The target, the probable transcription termination protein NusA from Candidatus Hadarchaeia: MTIKFTAEEMRYIASFEGLTGARVRDCIINDFGGSVTFVVDKGEFGMAVGRGGDKVRRARRVIGRGIEIVEYSDDPVEFVKNALLPARVQSAKIVEKGGKKIAVVTVELQDKGLAVGRGGKKIQMAKKLAERHHGISDIILT

The starting design, a 78-residue minibinder: MDEFERIYREERPEPEGASDDQVRRLFRLFYREFRDDGEDPDEARAEAFYQVFLFLVGEGVDRDAAIEAIRRLVRHFR

Predicted starting complex, target first:
Amino acid sequence: MTIKFTAEEMRYIASFEGLTGARVRDCIINDFGGSVTFVVDKGEFGMAVGRGGDKVRRARRVIGRGIEIVEYSDDPVEFVKNALLPARVQSAKIVEKGGKKIAVVTVELQDKGLAVGRGGKKIQMAKKLAERHHGISDIILT
Amino acid sequence: MDEFERIYREERPEPEGASDDQVRRLFRLFYREFRDDGEDPDEARAEAFYQVFLFLVGEGVDRDAAIEAIRRLVRHFR
């Protein structure tokens, strides 16, 4: 699947890569939350965040939006866990039903709020990223 | 922000970790910042938890340890 970026997304990608040095694989602007989510190359999460998170704070100031960072992984289970950080995932697996891939993710009840996010924003973004990068049609929290 | 680094270094000069007290102080600073930006209390809380997580990872805290620190932080405020 080829990801195409709008002019605004391209501008944010350029700013973020310039500030952090990390290579961005995807950029999604959350129309409802005022935040932007960057998917960075595997191994580049620390570079994107910077010492003490200083690069993320600078990016937030320059871009004017809250910044979320998800580390890319070729392993769909690992990628889904990364998209839900800092929620603690107890276990995750990919099941196939009707030709569709579904991620079944187990979190403790007390952690579900963190995994779902206010208004479902966290889990909705995780579902979108899982579909775009791994063809996962849905994420089910158990 | 320099204030976040000052808190972390003044109370724990070693780079390997953060006490729960440092984590709670970082949370309060992030929370106040988001509230000052106009976010409602629940949204500001969620964003602050995330920013504390990123701060800890950026200081070199092991990812699993940072996750557990956030879990303890969440329980403290609930």
């Amino acid at each position: 699947m080829t990801i195409k970026f709008t002019a605004e997304e391209m501008r944010y990608i350029a700013s973020f890569e310039g500030l952090t040095g990390a290579r961005v694989r995807d950029c999604i602007i959350n129309d409802f939350g005022g935040s932007v989510t960057f998917v960075v190359d595997k191994g580049e999460f620390g570079m994107a965040v910077g010492r003490g998170g200083d690069k993320v704070r600078r990016a937030r100031r320059v871009i004017g939006r809250g910044i979320e960072i998800v580390e890319y992984s070729d392993d769909p289970v690992e990628f889904v866990k990364n998209a839900l950080l800092p929620a603690r995932v107890q276990s995750a697996k990919i099941v196939e039903k009707g030709g569709k891939k579904i991620a079944v993710v187990t979190v403790e009840l007390q952690d579900k709020g963190l995994a779902v996010g206010r208004g479902g924003k966290k889990i909705q973004m995780a579902k979108k990223l899982a579909e775009r990068h791994h063809g996962i049609s849905d994420i089910i929290l158990t | 922000m320099d204030e976040f680094e000052r808190i972390y270094r003044e109370e724990r000069p070693e780079p390997e970790g953060a006490s729960d007290d440092q984590v709670r102080r970082l949370f309060r600073l992030f929370y106040r910042e988001f509230r000052d930006d106009g976010e409602d209390p629940d949204e500001a809380r969620a964003e602050a938890f995330y920013q504390v997580f990123l701060f800890l990872v950026g200081e070199g805290v092991d990812r699993d340890a940072a996750i557990e620190a956030i879990r303890r932080l969440v329980r403290h405020f609930r």

The site on NusA combines hydrophobic patches (Phe45, Val49 and Val56; Leu85 and Pro86) with exposed backbone at Gly52 and Ile69. Around them lie charged residues, many of them basic, including Arg57, Arg60, Arg88, Arg118 and Lys121. Every structure and binding outcome here comes from prediction, and nothing has been measured. Each binder mutant is compared with the working design, the best so far, which is initially the starting sequence.

The first mutant is p.Phe34Ile/p.Glu43Arg/p.Ile67Met. Phe34, in helix 2, rests against target Arg60; Glu43, in helix 3, forms salt bridges with target Arg118 and Lys121; and Ile67, in helix 4, meets target Leu85 and Arg88. This mutant is far less likely to bind, by the model, and cannot be placed reliably on NusA. Putting arginine beside basic residues is a plausible cause, though any of the substitutions could contribute.

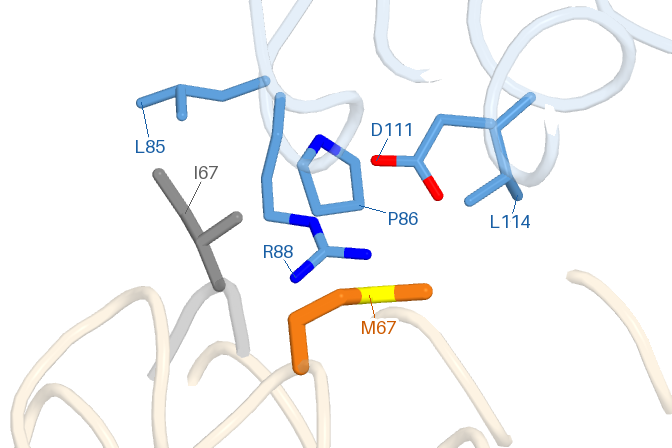
Binder p.Ile67Met near target Leu85, Pro86 and Arg88, with the old side chain gray, the new one orange and target residues blue. Dashes in these pictures mark polar contacts in a single prediction; the text follows the consensus of the predictions, so the two can differ.

Next, p.Glu43Pro changes only the glutamate that pairs with target Arg118 and Lys121. The modelled interface deteriorates. Proline touches Arg118 but cannot form salt bridges, and binder Asp40 loses its own bridge to that arginine. Both the missing charge and proline's constrained backbone may matter.

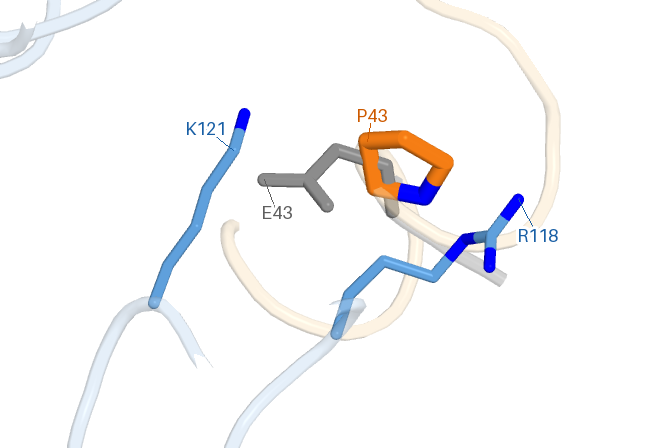
Binder p.Glu43Pro beside target Arg118 and Lys121.

Further along helix 3, p.Glu59Pro replaces a residue that lies against target Gly52 and hydrogen-bonds to its backbone. The substitution is predicted to be deleterious. Proline contacts target Gly46 and Gly50 instead. Binder Glu14 gains a salt bridge to target Arg51, while Phe34 and Asp42 lose their packing against target Arg60 and Arg118. Such distant changes suggest that proline shifts how the binder sits.

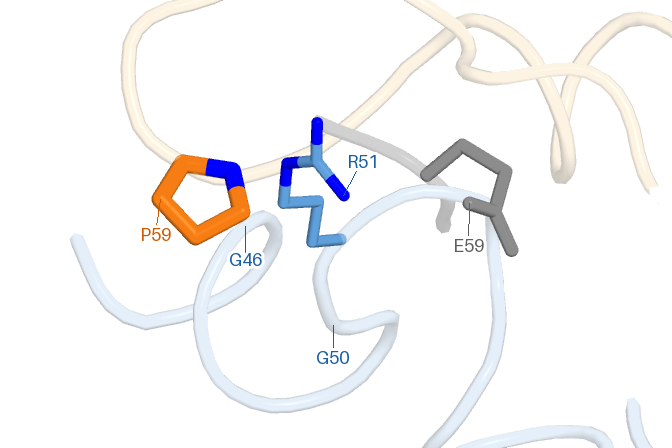
Binder p.Glu59Pro near target Gly46, Gly50 and Arg51, with the old binder overlaid on the new pose.

With p.Leu54Val, a helix 3 side chain nestled against target Val49 and Val56 becomes shorter. The predicted effect is neutral, so leucine stays. Valine reaches the same partners, suggesting that a smaller hydrophobic group suffices. Elsewhere, binder Phe49 and Arg78 pick up target Leu114 and Gln110, while Tyr50 leaves target Pro86.

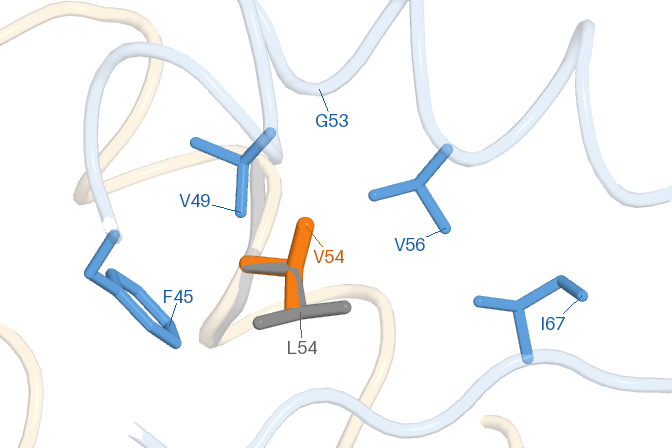
Binder p.Leu54Val among target Phe45, Val49 and Val56.

In helix 1, p.Phe4Ser removes a ring that leans on target Arg57. The modelled interface improves, and this becomes the working design. Serine makes no persistent contact with NusA, so the contacts do not explain the gain.

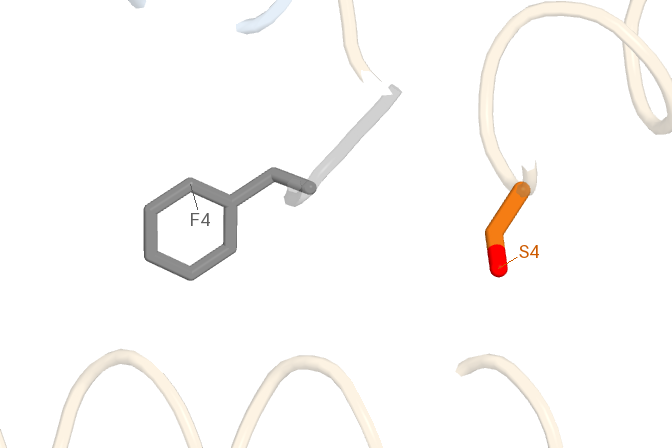
Binder p.Phe4Ser, with the old binder overlaid on the new pose and no target residue close enough to draw.

The substitution p.Glu59Asp keeps the charge but shortens the side chain that bonds to target Gly52. It is predicted to be strongly deleterious. Aspartate only grazes target Arg51 and Gly52, without the hydrogen bond. Its poor fit to helices, or a charge held closer to the backbone, may be responsible, but the size of the drop is hard to explain.

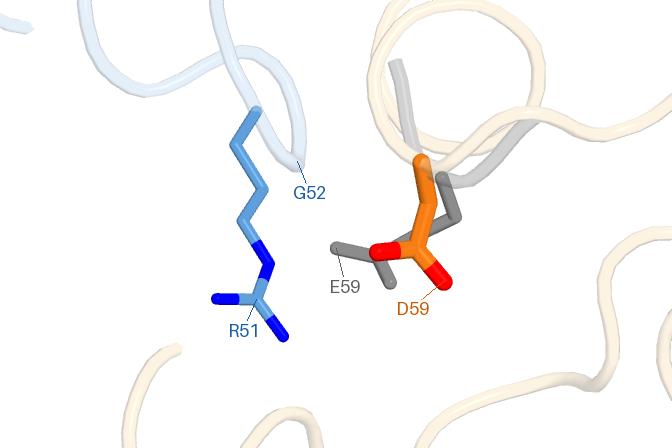
Binder p.Glu59Asp beside target Arg51 and Gly52.

At the same position, p.Glu59Tyr offers target Gly52 an aromatic neighbour in place of glutamate. This mutant is about as likely to bind, by the model, and is set aside. Tyrosine lies against target Arg51 and Gly52. Binder Tyr8 and Arg63 gain contacts with target Arg57 and Asn82, while Val57 loses target Phe45. Apparently glutamate's charge and hydrogen bond are replaceable.

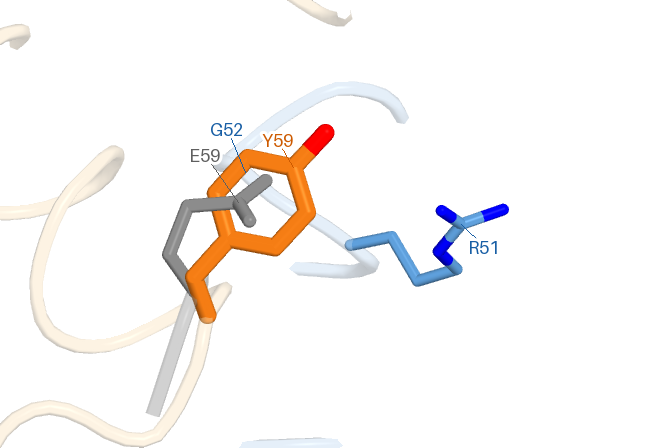
Binder p.Glu59Tyr beside target Arg51 and Gly52.

The mutant p.Phe30Ile/p.Tyr50His/p.Leu54Gln spans helices 2 and 3. Phe30 brushes target Arg57, Tyr50 contacts target Glu68 and Pro86 and hydrogen-bonds to the Ile69 backbone, and Leu54 covers target Val49 and Val56. The modelled interface deteriorates sharply, leaving no dependable binding arrangement. Glutamine probably suits the valines poorly, and histidine lacks tyrosine's reach, but their effects cannot be separated.

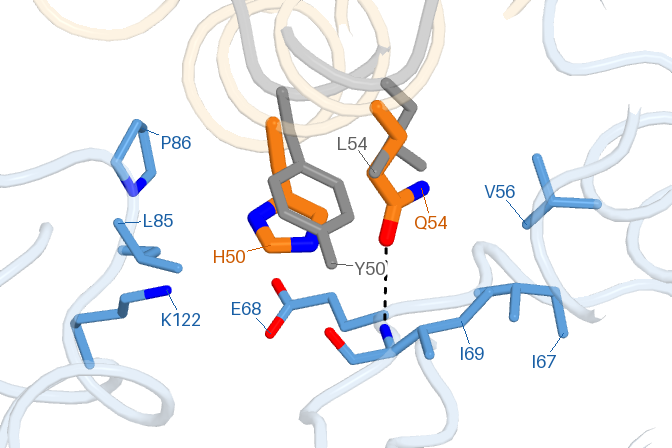
Binder p.Tyr50His/p.Leu54Gln near target Val56, Glu68, Ile69 and Pro86.

In helix 4, p.Arg63Asp reverses the charge of a residue that pairs with target Glu71 and lies along Leu85. By the model, binding becomes less likely. Aspartate finds no stable partner, presumably because it is too short for the leucine and repelled by the glutamate.

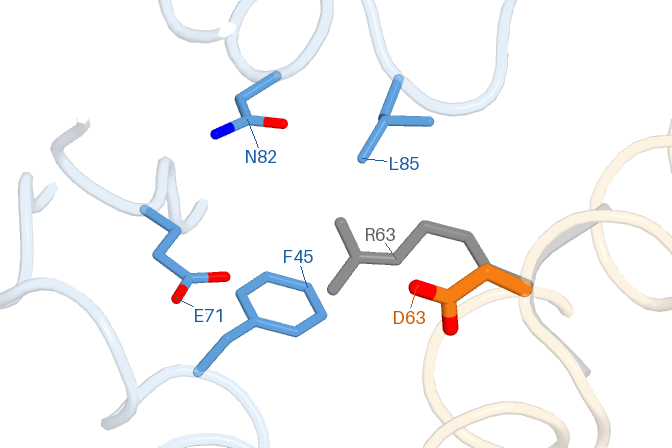
Binder p.Arg63Asp near target Phe45, Glu71, Asn82 and Leu85.

Then comes p.Phe34Tyr/p.Ala46Glu/p.Glu59Ala. Phe34 touches target Arg60, Ala46 in helix 3 has no consistent partner, and Glu59 bonds to target Gly52. The combination is predicted to be beneficial, and all three substitutions join Ser4 in the working design. Tyr34 keeps the Arg60 contact, Ala59 only skims Gly52, and binder Tyr8 settles against target Arg51 and Gly52. Glu46 fits against target Gly117 and Arg118, hydrogen-bonds to the Arg118 backbone and forms a salt bridge with Lys121. An acid reaching this basic patch is an attractive explanation, although no mutant tests it alone.

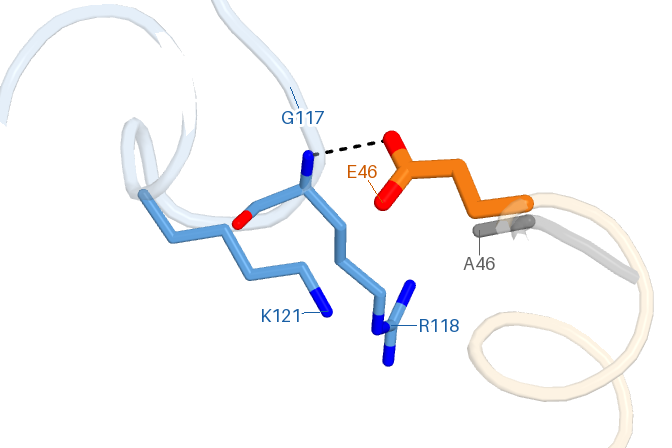
Binder p.Ala46Glu beside target Gly117, Arg118 and Lys121.

In the middle of helix 3, p.Gln51Asn shortens an amide that touches and hydrogen-bonds to target Arg57. The modelled interface holds roughly steady, and glutamine is retained. Asparagine makes only glancing contact with target Val56, so the Arg57 bond seems dispensable.

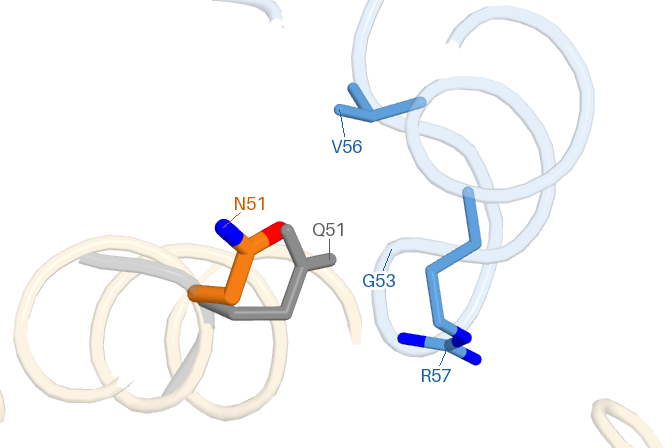
Binder p.Gln51Asn near target Gly53, Val56 and Arg57.

Near the start of that helix, p.Asp42Gln removes the charge from a residue that both packs and pairs with target Arg118. It is predicted to be neutral and is not kept. Glutamine preserves the packing without the salt bridge, and binder Glu46 loses its bridge to target Lys121. Neither pairing looks essential, perhaps because water competes for exposed charges.

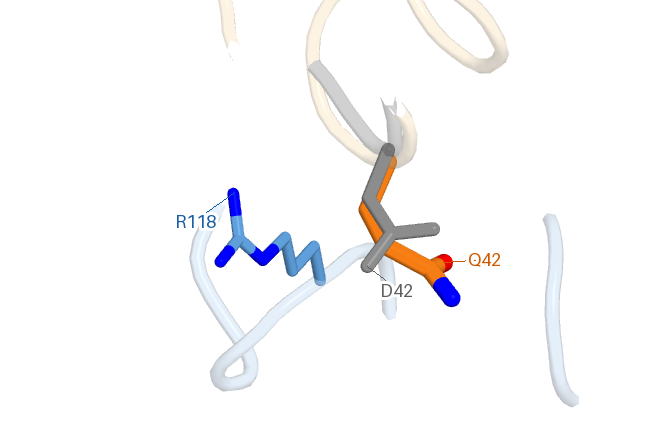
Binder p.Asp42Gln beside target Arg118.

Back in helix 1, p.Tyr8Arg replaces the ring lying on target Arg51 and Gly52. Binding is about equally likely, by the model, and tyrosine remains. Arginine has no lasting contact with NusA, which suggests that the ring's packing adds little.

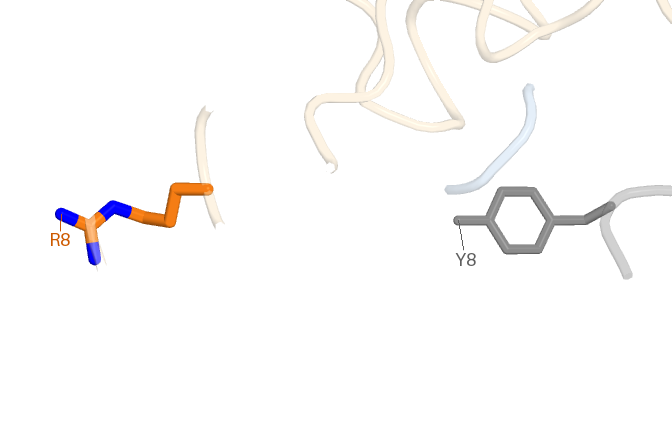
Binder p.Tyr8Arg, with the old binder overlaid on the new pose and no target residue close enough to draw.

The substitution p.Ser4Phe restores the original residue at a position where serine now touches target Asp54 and hydrogen-bonds to Arg57. The modelled interface improves, so Phe4 enters the working design. Its ring again rests on target Arg57, and aromatic faces generally suit arginine. Since the opposite swap is favored earlier, the preference may depend on the intervening substitutions or reflect variation between predictions.

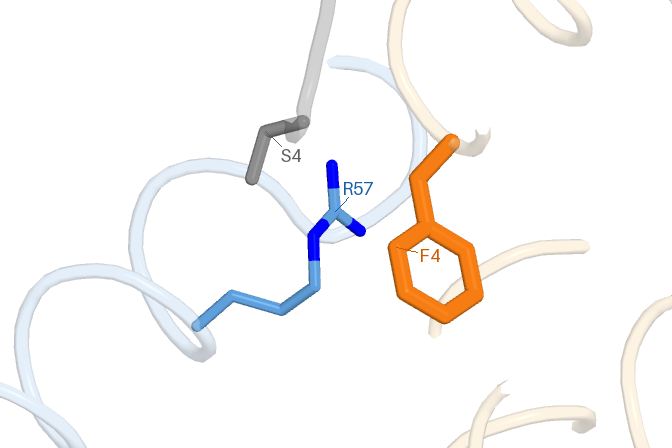
Binder p.Ser4Phe beside target Arg57, with the old binder overlaid on the new pose.

In helix 4, p.Glu68Met replaces a salt-bridge partner of target Arg88. The change is predicted to be neutral, and glutamate stays. Methionine scarcely reaches the arginine, so this bridge also appears optional.

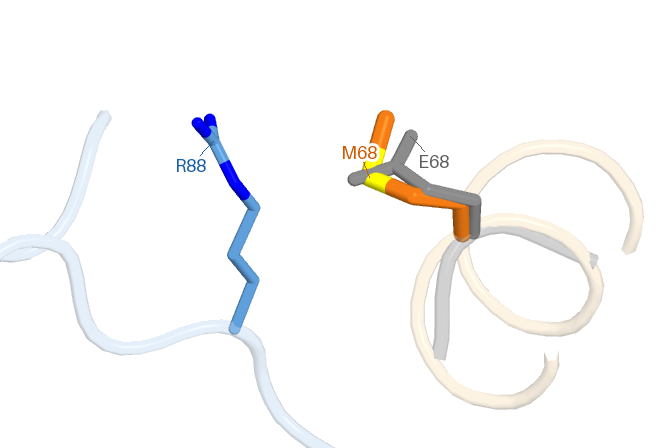
Binder p.Glu68Met beside target Arg88.

Next door, p.Ile67Ala trims the side chain that sits against target Leu85 and Arg88. This mutant is less likely to bind, by the model. Alanine touches target Pro86 instead, and binder Glu68 loses its bridge to Arg88. Because p.Glu68Met gives up that bridge without evident cost, lost hydrophobic packing is the likelier cause.

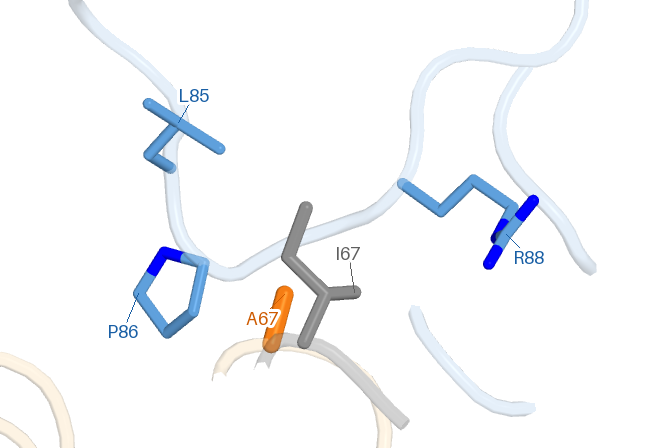
Binder p.Ile67Ala near target Leu85, Pro86 and Arg88.

The best design overall carries p.Phe34Tyr/p.Ala46Glu/p.Glu59Ala and is far more likely to bind than the start, by the model, with a confidently predicted interface: MDEFERIYREERPEPEGASDDQVRRLFRLFYREYRDDGEDPDEAREEAFYQVFLFLVGAGVDRDAAIEAIRRLVRHFR

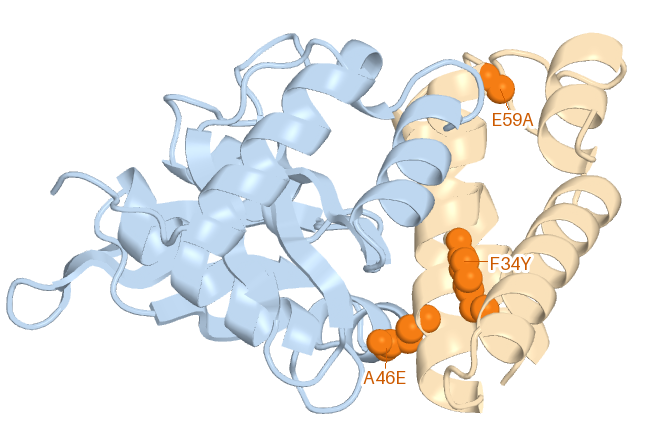
The final complex, with NusA pale blue, the binder pale orange and the side chains that differ from the start as orange spheres.

The predictions favor a binder that covers NusA's hydrophobic patches with helices 3 and 4. Binder Leu54 meets target Phe45, Val49 and Val56, and valine is tolerated in its place. Binder Phe53, Ile67 and Ile70 cover target Leu85 and Pro86, with position 67 apparently needing more bulk than alanine. Binder Tyr50 and Gly58 hydrogen-bond to the target backbone, though neither is tested alone.

Around this core, the model prefers an arginine at binder position 63 facing target Glu71, and an acid at 43 facing the target's Arg118 region. Binder Glu46 reaches that region too, and is favored in combination with Tyr34 and Ala59. Aromatic rings at binder positions 4 and 34 lie against target Arg57 and Arg60, although the preference at 4 is inconsistent. Positions 8, 42, 51 and 68 each tolerate the substitution tried, and 59 accepts tyrosine.

The predictions argue against proline at binder position 43 or 59, aspartate at 59 or 63, and combined substitutions that reverse the charge at 43 or put more polar residues at 50 and 54.